The target is an AprI/Inh family metalloprotease inhibitor from Pseudomonas.

Target sequence: MLLAFGVSGVAMADSQVLPRASEVAGRWQAKSQAGANCSFELQEKDRAVLDPQHCLTSILGFVANSWLVQPDGIVIAGAGLAMPMLFSRRDAGRYSARSKAGVTLWIERGDY

Starting nanobody binder, numbered sequentially along the chain: DVQLQESGGGSVQAGGSLTLSCTASGLISDMYVTGWYRQAPGKERELIATIFFRDTTMYKDSVQGRFIITRDNTGDNTKSTVTLQMNRLKPEDTAVYYCNTYEVKTEEQTWGQGTRVTVSS

This is the structural model for those sequences.
Amino acid sequence: MLLAFGVSGVAMADSQVLPRASEVAGRWQAKSQAGANCSFELQEKDRAVLDPQHCLTSILGFVANSWLVQPDGIVIAGAGLAMPMLFSRRDAGRYSARSKAGVTLWIERGDY
Amino acid sequence: DVQLQESGGGSVQAGGSLTLSCTASGLISDMYVTGWYRQAPGKERELIATIFFRDTTMYKDSVQGRFIITRDNTGDNTKSTVTLQMNRLKPEDTAVYYCNTYEVKTEEQTWGQGTRVTVSS
């Protein structure tokens, strides 16, 4: 199902219905253009991030603690939503962001 | 339910400024996120500025440094006014601008009806 980013009034390819936190929560993989590849979890409770391998910390340069769904993707941020980073939707289950240095970062649903 | 009231659109010459307002009422907590989106004719709606519930902001590269999103932190937590100050406007900024409010606890988003901005040379 495609989600539209526009105002609905005609048959458009994208819908503006956001997925629920319970639908996004679960196991994910983080990857970077520089070669990092590791697992993390998005928890529905408290919108918490579990990053036991410090994968997101290594990739982002800050400790990831919180996440939110937005119309355009998933925001991952530090404590109290410090330093928010939007991972924009690319495909079903695949999101990307660019670091300040221009390195592409991905997060994807894991099998984990 | 959250209700949004948008204002501030209109026509301006290139180089000019406009301020858009989005007032959300019916919020149940201080945990909400407001974004400004725009849609030019024939294009998909795009997110251009976001303000989070601790006033942290994000901007799309094309508006960074020209647009400023702010929140009025006065009043009760059931009402929020967010403004988008748009400076050094260009013809390519011509679009319908929409605010969106996402309430974290209810997981509901609400869209404004849209405000037309036209920038002429």

All structures and binding outcomes here are computed predictions, and none is measured in an assay.

## Candidate 1

Problem: Does R54E+M58L leave predicted binding unchanged from the starting design?

Solution: No, predicted binding goes up, and this candidate becomes the reference. In the binder's CDR2, E54 keeps the arginine's contact with target G80 and adds L81. L58 touches only target P84, whereas methionine also reaches M85 and L86. The mutations arrive together, so neither can take the credit alone.

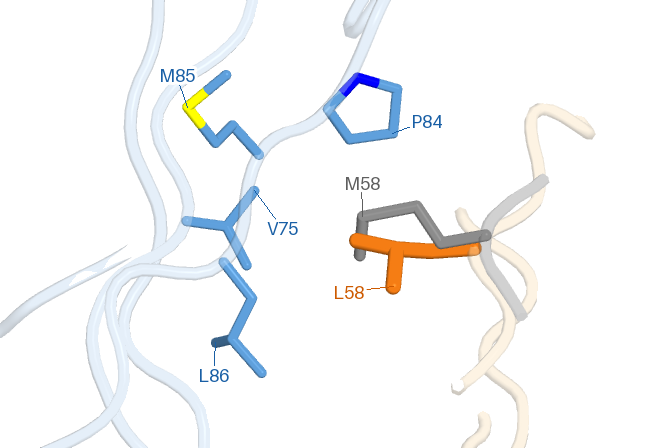
M58L beside target V75, P84, M85 and L86, with the old side chain gray, the new one orange and target residues blue. The close-ups each come from a single predicted structure, whose polar contacts are dashed; the text follows the consensus of the predictions, so the two can differ.

## Candidate 2

Problem: Should the L58F variant be expected to bind worse than the reference?

Solution: Yes, it is predicted to bind far worse. Leucine rests against target P84, but with phenylalanine the binder has no reliable docking position. A rigid aromatic ring may be too bulky for this spot.

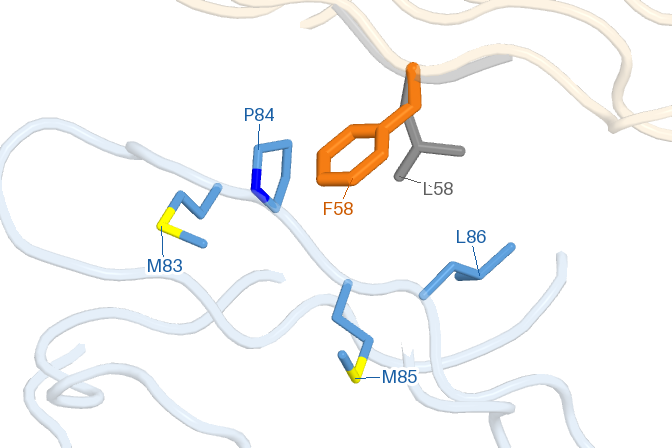
L58F, laid onto the earlier design's pose, near target M83, P84, M85 and L86.

## Candidate 3

Problem: What happens to predicted affinity when T56R is introduced into the binder?

Solution: Predicted affinity falls. In CDR2, T56 lies against target L81 and hydrogen-bonds to its backbone. Arginine touches target L81 and A82 but loses that bond, and binder E54 lets go of target G80 and L81. A short hydroxyl side chain seems to suit this loop better than a long, charged one.

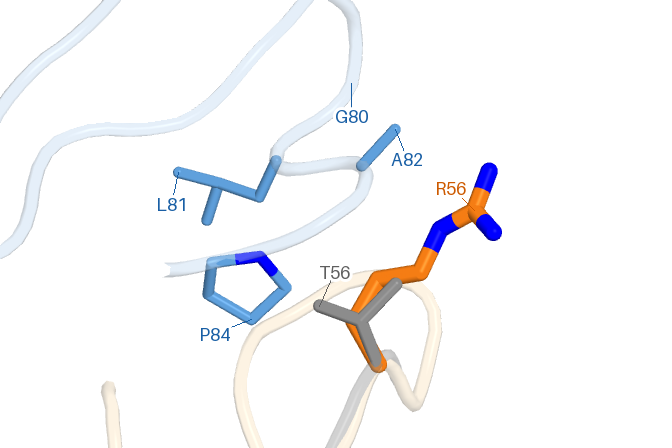
T56R with target G80, L81, A82 and P84.

## Candidate 4

Problem: How does Q109N affect the binder's predicted recognition of the target?

Solution: Predicted recognition improves greatly, and this becomes the reference, carrying R54E+M58L+Q109N. Both glutamine and asparagine at this CDR3 position touch target L18, so that contact does not explain the gain. The amide, one carbon shorter, may simply fit more easily. In this model, binder L58 also spans target P84, M85 and L86.

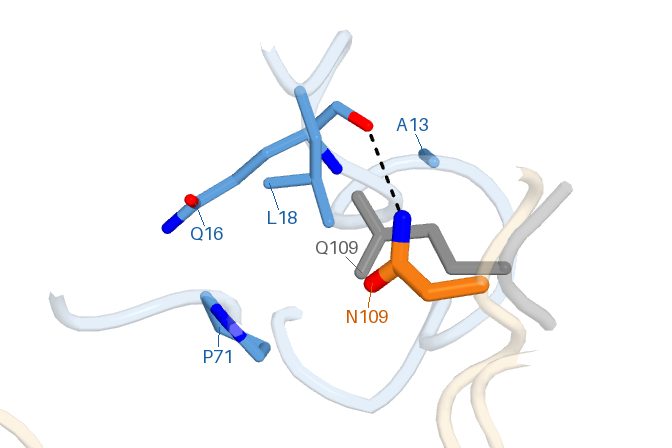
Q109N with target A13, Q16, L18 and P71.

## Candidate 5

Problem: Is T106V expected to be affinity-enhancing or affinity-reducing?

Solution: It is expected to be reducing. T106 in CDR3 only grazes target R20. V106 gains a backbone hydrogen bond to that residue, while binder L58 loses target M85. The contacts offer no clear explanation, though replacing a hydroxyl with a methyl may be unfavorable at a largely exposed position.

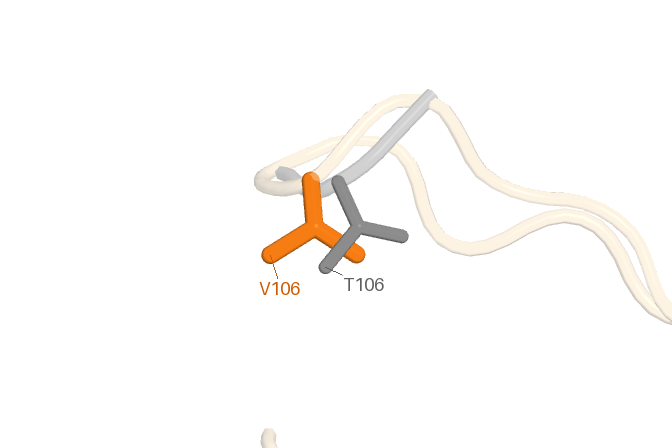
T106V, with no target residue close enough to draw.

## Candidate 6

Problem: Is the predicted interaction likely to be reinforced by L58W+N100M?

Solution: No, it is predicted to be severely undermined. In the reference, L58 covers target P84, M85 and L86, and N100 in CDR3 brushes target P71. The candidate cannot be placed on the target with confidence. Tryptophan may repeat the crowding suspected for L58F, but the share of N100M is unknown.

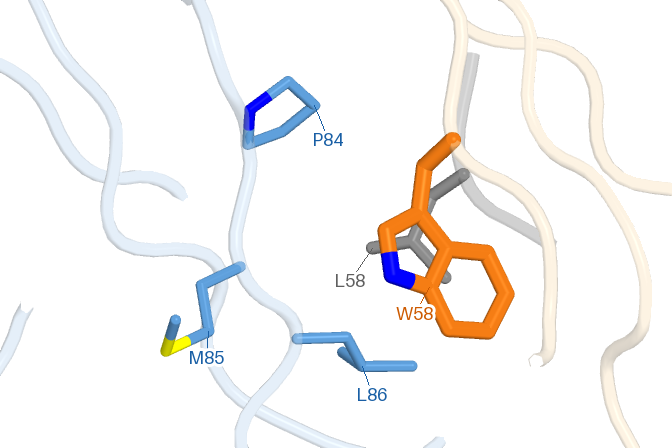
L58W with target P84, M85 and L86.

## Candidate 7

Problem: Does T106D+T110L leave predicted binding unchanged?

Solution: No, predicted binding drops sharply. Like threonine, D106 hardly reaches target R20, and it forms no salt bridge. Also in CDR3, L110 loses the threonine's contact with target M12. The binder shifts: its F52 leaves target L68, and its T56 trades target L81, hydrogen bond included, for P84. Either mutation could be responsible.

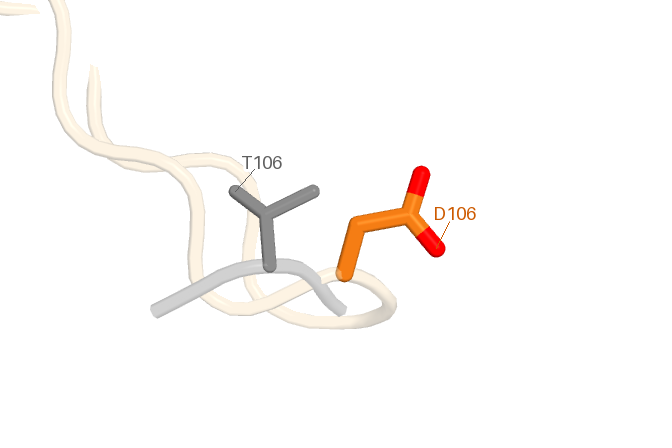
T106D, with no target residue near enough to show.

## Candidate 8

Problem: Is the F53L+L58G variant expected to bind worse than the reference?

Solution: Yes, far worse in the prediction. In CDR2, F53 rests on target L81 and L58 on target P84, M85 and L86, but neither replacement holds a steady contact. Binder E54 and V33 also lose their partners. Binder L47 gains target L86 and binder N100 gains target P71, which apparently cannot make up for the lost hydrophobic packing.

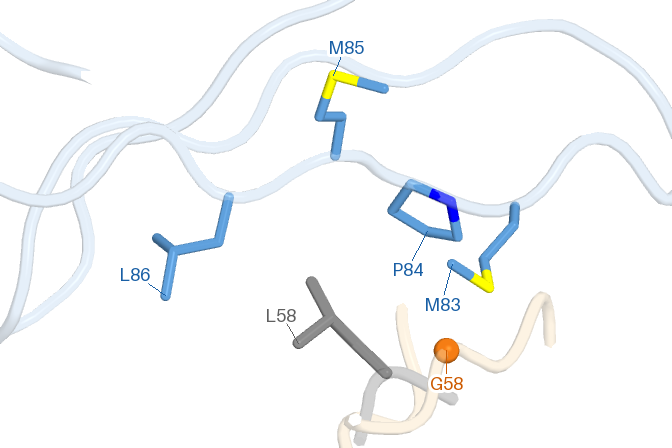
L58G with target M83, P84, M85 and L86.

## Candidate 9

Problem: What happens to modelled affinity with F53W+E107L?

Solution: Modelled affinity falls steeply, and no dependable pose emerges. E107 in CDR3 forms salt bridges with target R20 and R47 and a hydrogen bond to the backbone of target A21. A leucine side chain can make none of these, although it removes a like charge near target E44. The larger W53 may also fit poorly against target L81, and the two effects cannot be separated.

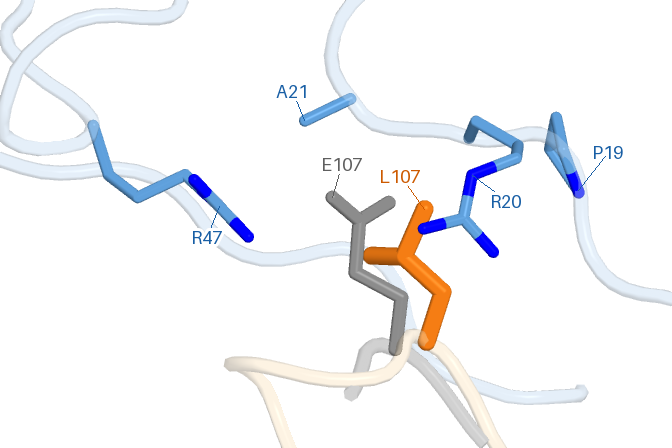
E107L, laid onto the earlier design's pose, near target P19, R20, A21 and R47.

## Candidate 10

Problem: What is the effect of F52T on predicted recognition?

Solution: Predicted recognition suffers badly. F52 in CDR2 sits among target L68, V75, L81 and P84, and with threonine the binding position becomes uncertain. A small, polar side chain probably cannot cover this hydrophobic patch, which marks F52 as a likely anchor.

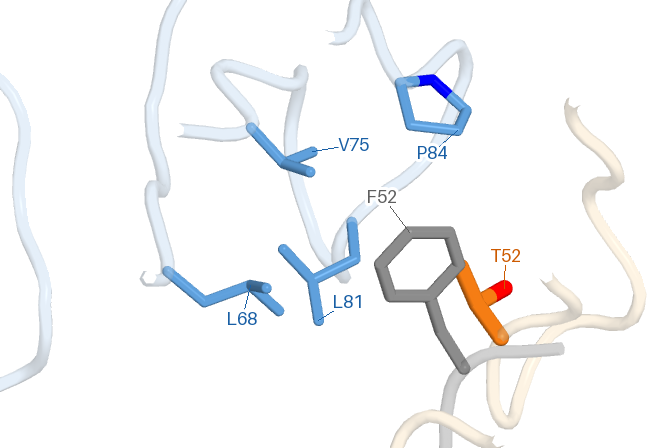
F52T with target L68, V75, L81 and P84.

## Candidate 11

Problem: Is F52L+T56Y expected to enhance or reduce affinity?

Solution: It is expected to reduce it greatly, and the model finds no convincing pose. Leucine keeps position 52 hydrophobic but offers less surface than the ring to target L68, V75, L81 and P84. Tyrosine replaces the short T56 side chain that bonds to the backbone of target L81. Both could contribute.

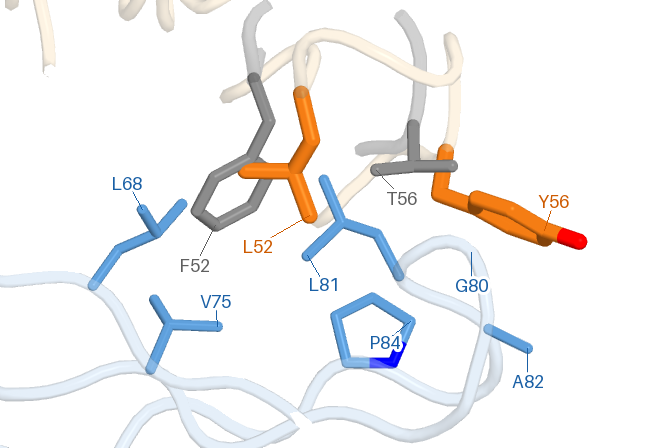
F52L+T56Y with target L68, V75, G80, L81, A82 and P84.

## Candidate 12

Problem: Is the modelled interaction likely to be reinforced by E54I?

Solution: No, it is likely to be heavily undermined. Isoleucine touches target G80 and L81 just as glutamate does. Binder L47 gains a backbone hydrogen bond to target D72, but binder T56 loses its packing on target L81 and binder L58 loses target M85. These small changes hardly explain so large a drop, though a branched, nonpolar residue may unsettle CDR2.

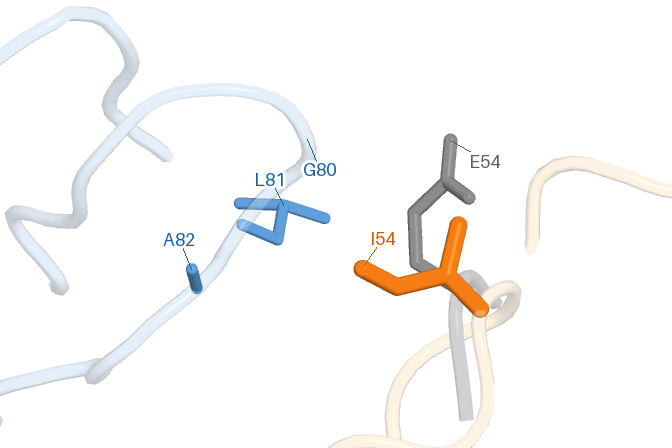
E54I with target G80, L81 and A82.

## Candidate 13

Problem: Does F52Y+Y102F leave computed binding unchanged?

Solution: No, computed binding goes down a long way. Y52 gains a hydrogen bond to target Q70 but leaves target L68. In CDR3, F102 keeps the tyrosine's contact with target L18 and picks up L68. The pose shifts, with binder E54 and T56 losing their packing on target L81 and binder V33 losing target Q70. Adding one hydroxyl and removing another seems to disturb the wider fit.

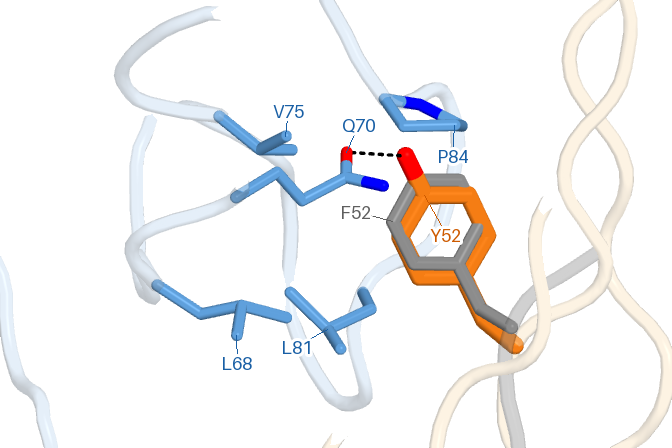
F52Y with target L68, Q70, V75, L81 and P84.

## Candidate 14

Problem: Should F53D+Y102D be expected to bind worse than the reference?

Solution: Yes, it is predicted to be far worse. The binder adopts a different pose, without the aromatic contacts of F53 on target L81 and Y102 on target L18. D102 touches target A21 and V69 and forms a salt bridge with target R47, while D53 lands near the like charge of target D46. Carboxylates are probably poor partners for the two leucines.

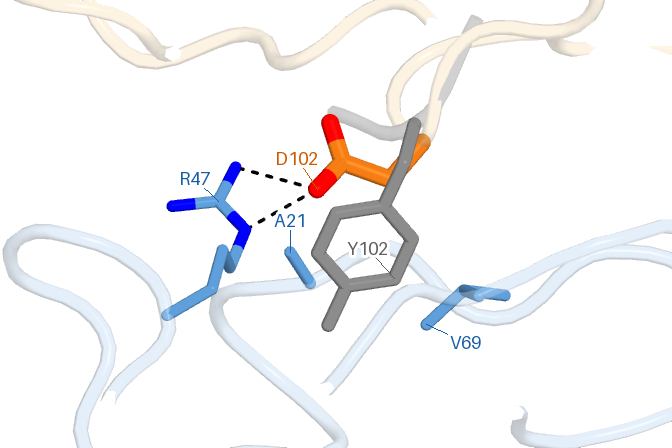
Y102D, with the old binder laid onto the new pose, near target A21, R47 and V69.

## Candidate 15

Problem: What happens to predicted affinity when E108Q+N109H is introduced?

Solution: Predicted affinity falls. Neither residue at CDR3 position 108 holds a steady target contact. H109 keeps target L18 and adds Q70 and P71, and binder L47 gains a backbone hydrogen bond to target D72. The added contacts do not explain the loss. Position 109 may prefer a compact side chain, as Q109N suggests, but the charge lost at 108 could matter too.

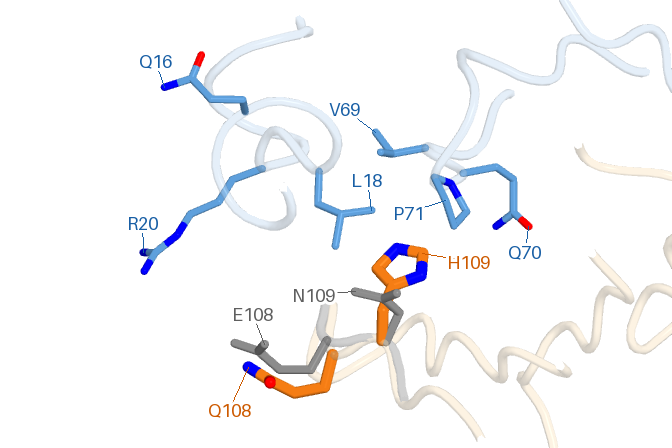
E108Q+N109H with target Q16, L18, R20, V69, Q70 and P71.

## Candidate 16

Problem: How does F52Y alone affect predicted recognition?

Solution: Predicted recognition suffers. Tyrosine retains target L68, V75, L81 and P84 and adds a hydrogen bond to target Q70. However, binder V33, L58 and E107 lose their packing on target Q70, M85 and A21, respectively. Accommodating the hydroxyl seems to cost more than its bond returns. The drop is milder than with F52Y+Y102F, suggesting that Y102F adds to the harm there.

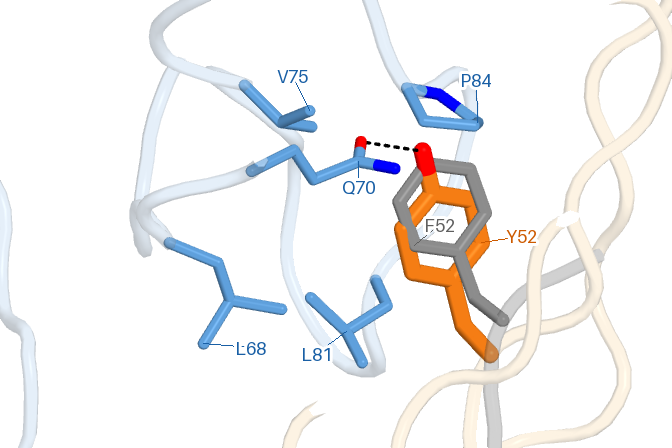
F52Y beside target L68, Q70, V75, L81 and P84.

## Candidate 17

Problem: Is L58Y+N109H expected to be affinity-enhancing or affinity-reducing?

Solution: It is expected to be strongly reducing. Y58 keeps only target L86, losing P84 and M85, while H109 touches target L18 as asparagine does. The backbone hydrogen bond from binder L47 to target D72 appears again. The result fits a poor tolerance for rings at position 58, although N109H may share the blame.

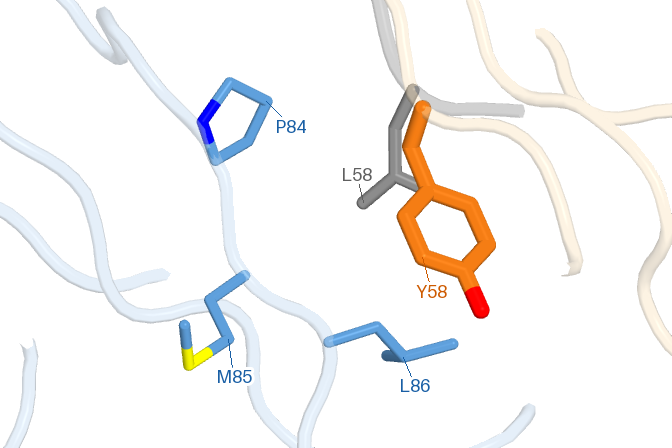
L58Y with target P84, M85 and L86.

## Candidate 18

Problem: Is the predicted interaction likely to be reinforced by T56Y+N100Y?

Solution: No, it is likely to be greatly weakened. Y56 spreads over target L81, A82 and P84 but lacks the threonine's hydrogen bond to the L81 backbone. Y100 packs against target P71, which asparagine only brushes. Binder Y102 gains target V69, while binder V33 loses target Q70 and binder E54 loses target L81. As with T56R, extra reach may be a poor trade for the bond, though N100Y is not tested alone.

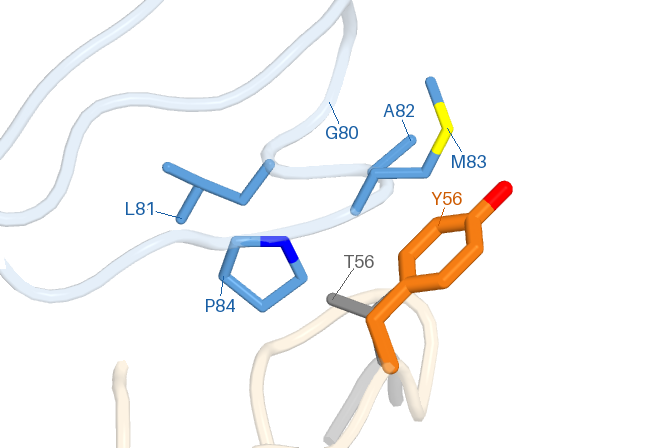
T56Y with target G80, L81, A82, M83 and P84.

## Candidate 19

Problem: Does F53L+V104L leave predicted binding unchanged?

Solution: No, predicted binding goes down. L53 still touches target L81. In CDR3, L104 keeps the valine's backbone hydrogen bond to target R47 but packs against that arginine instead of target L68. Binder F52 also loses target L68, and binder V33 and E54 lose target Q70 and G80. The hydrophobic cluster appears to loosen, through either mutation or both.

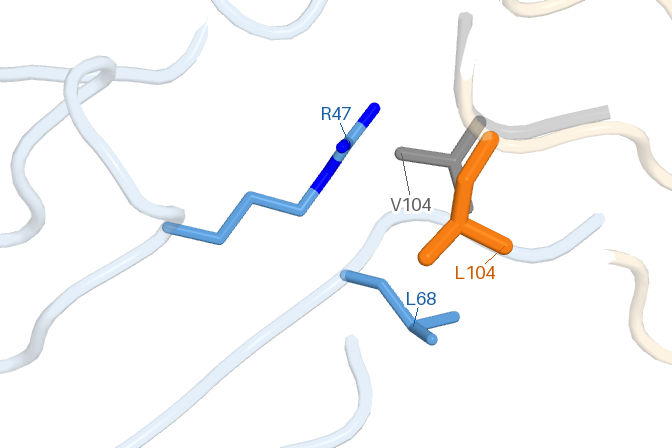
V104L with target R47 and L68.

## What this target wants

The best design is candidate 4, carrying R54E+M58L+Q109N. It has a confidently modelled interface and is predicted to bind far better than the starting design.

Final sequence: DVQLQESGGGSVQAGGSLTLSCTASGLISDMYVTGWYRQAPGKERELIATIFFEDTTLYKDSVQGRFIITRDNTGDNTKSTVTLQMNRLKPEDTAVYYCNTYEVKTEENTWGQGTRVTVSS

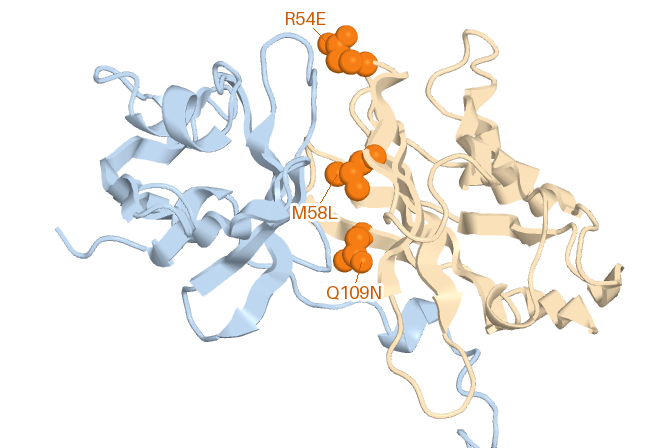
The whole final complex, with the target pale blue, the binder pale orange and side chains that differ from the start as orange spheres.

In CDR2, the predictions favor phenylalanine at 52 on the target's hydrophobic patch of L68, V75, L81 and P84, and a medium-sized aliphatic leucine at 58 along target P84 to L86. Around target L81, they favor keeping binder F53, a polar E54 rather than isoleucine, and a short T56 that hydrogen-bonds to the backbone.

In CDR3, they favor a compact asparagine at 109 beside target L18, the only improvement traced to a single mutation, and threonine over valine at 106. They also support keeping binder Y102 on target L18, V104 on target L68, T110 on target M12 and the acidic E107 between target R20 and R47, though these four are changed only in pairs with other mutations. Binder V33 on target Q70 and the framework aromatics Y37 and W111 on target P71 complete the interface and are never mutated.

The predictions argue against rings at 58, bulky residues at 56, a smaller or hydroxylated residue at 52, and acids in place of the aromatics facing the target's leucines. An extra contact or hydrogen bond is not enough to favor a candidate, since several that gain one still have weaker predicted binding.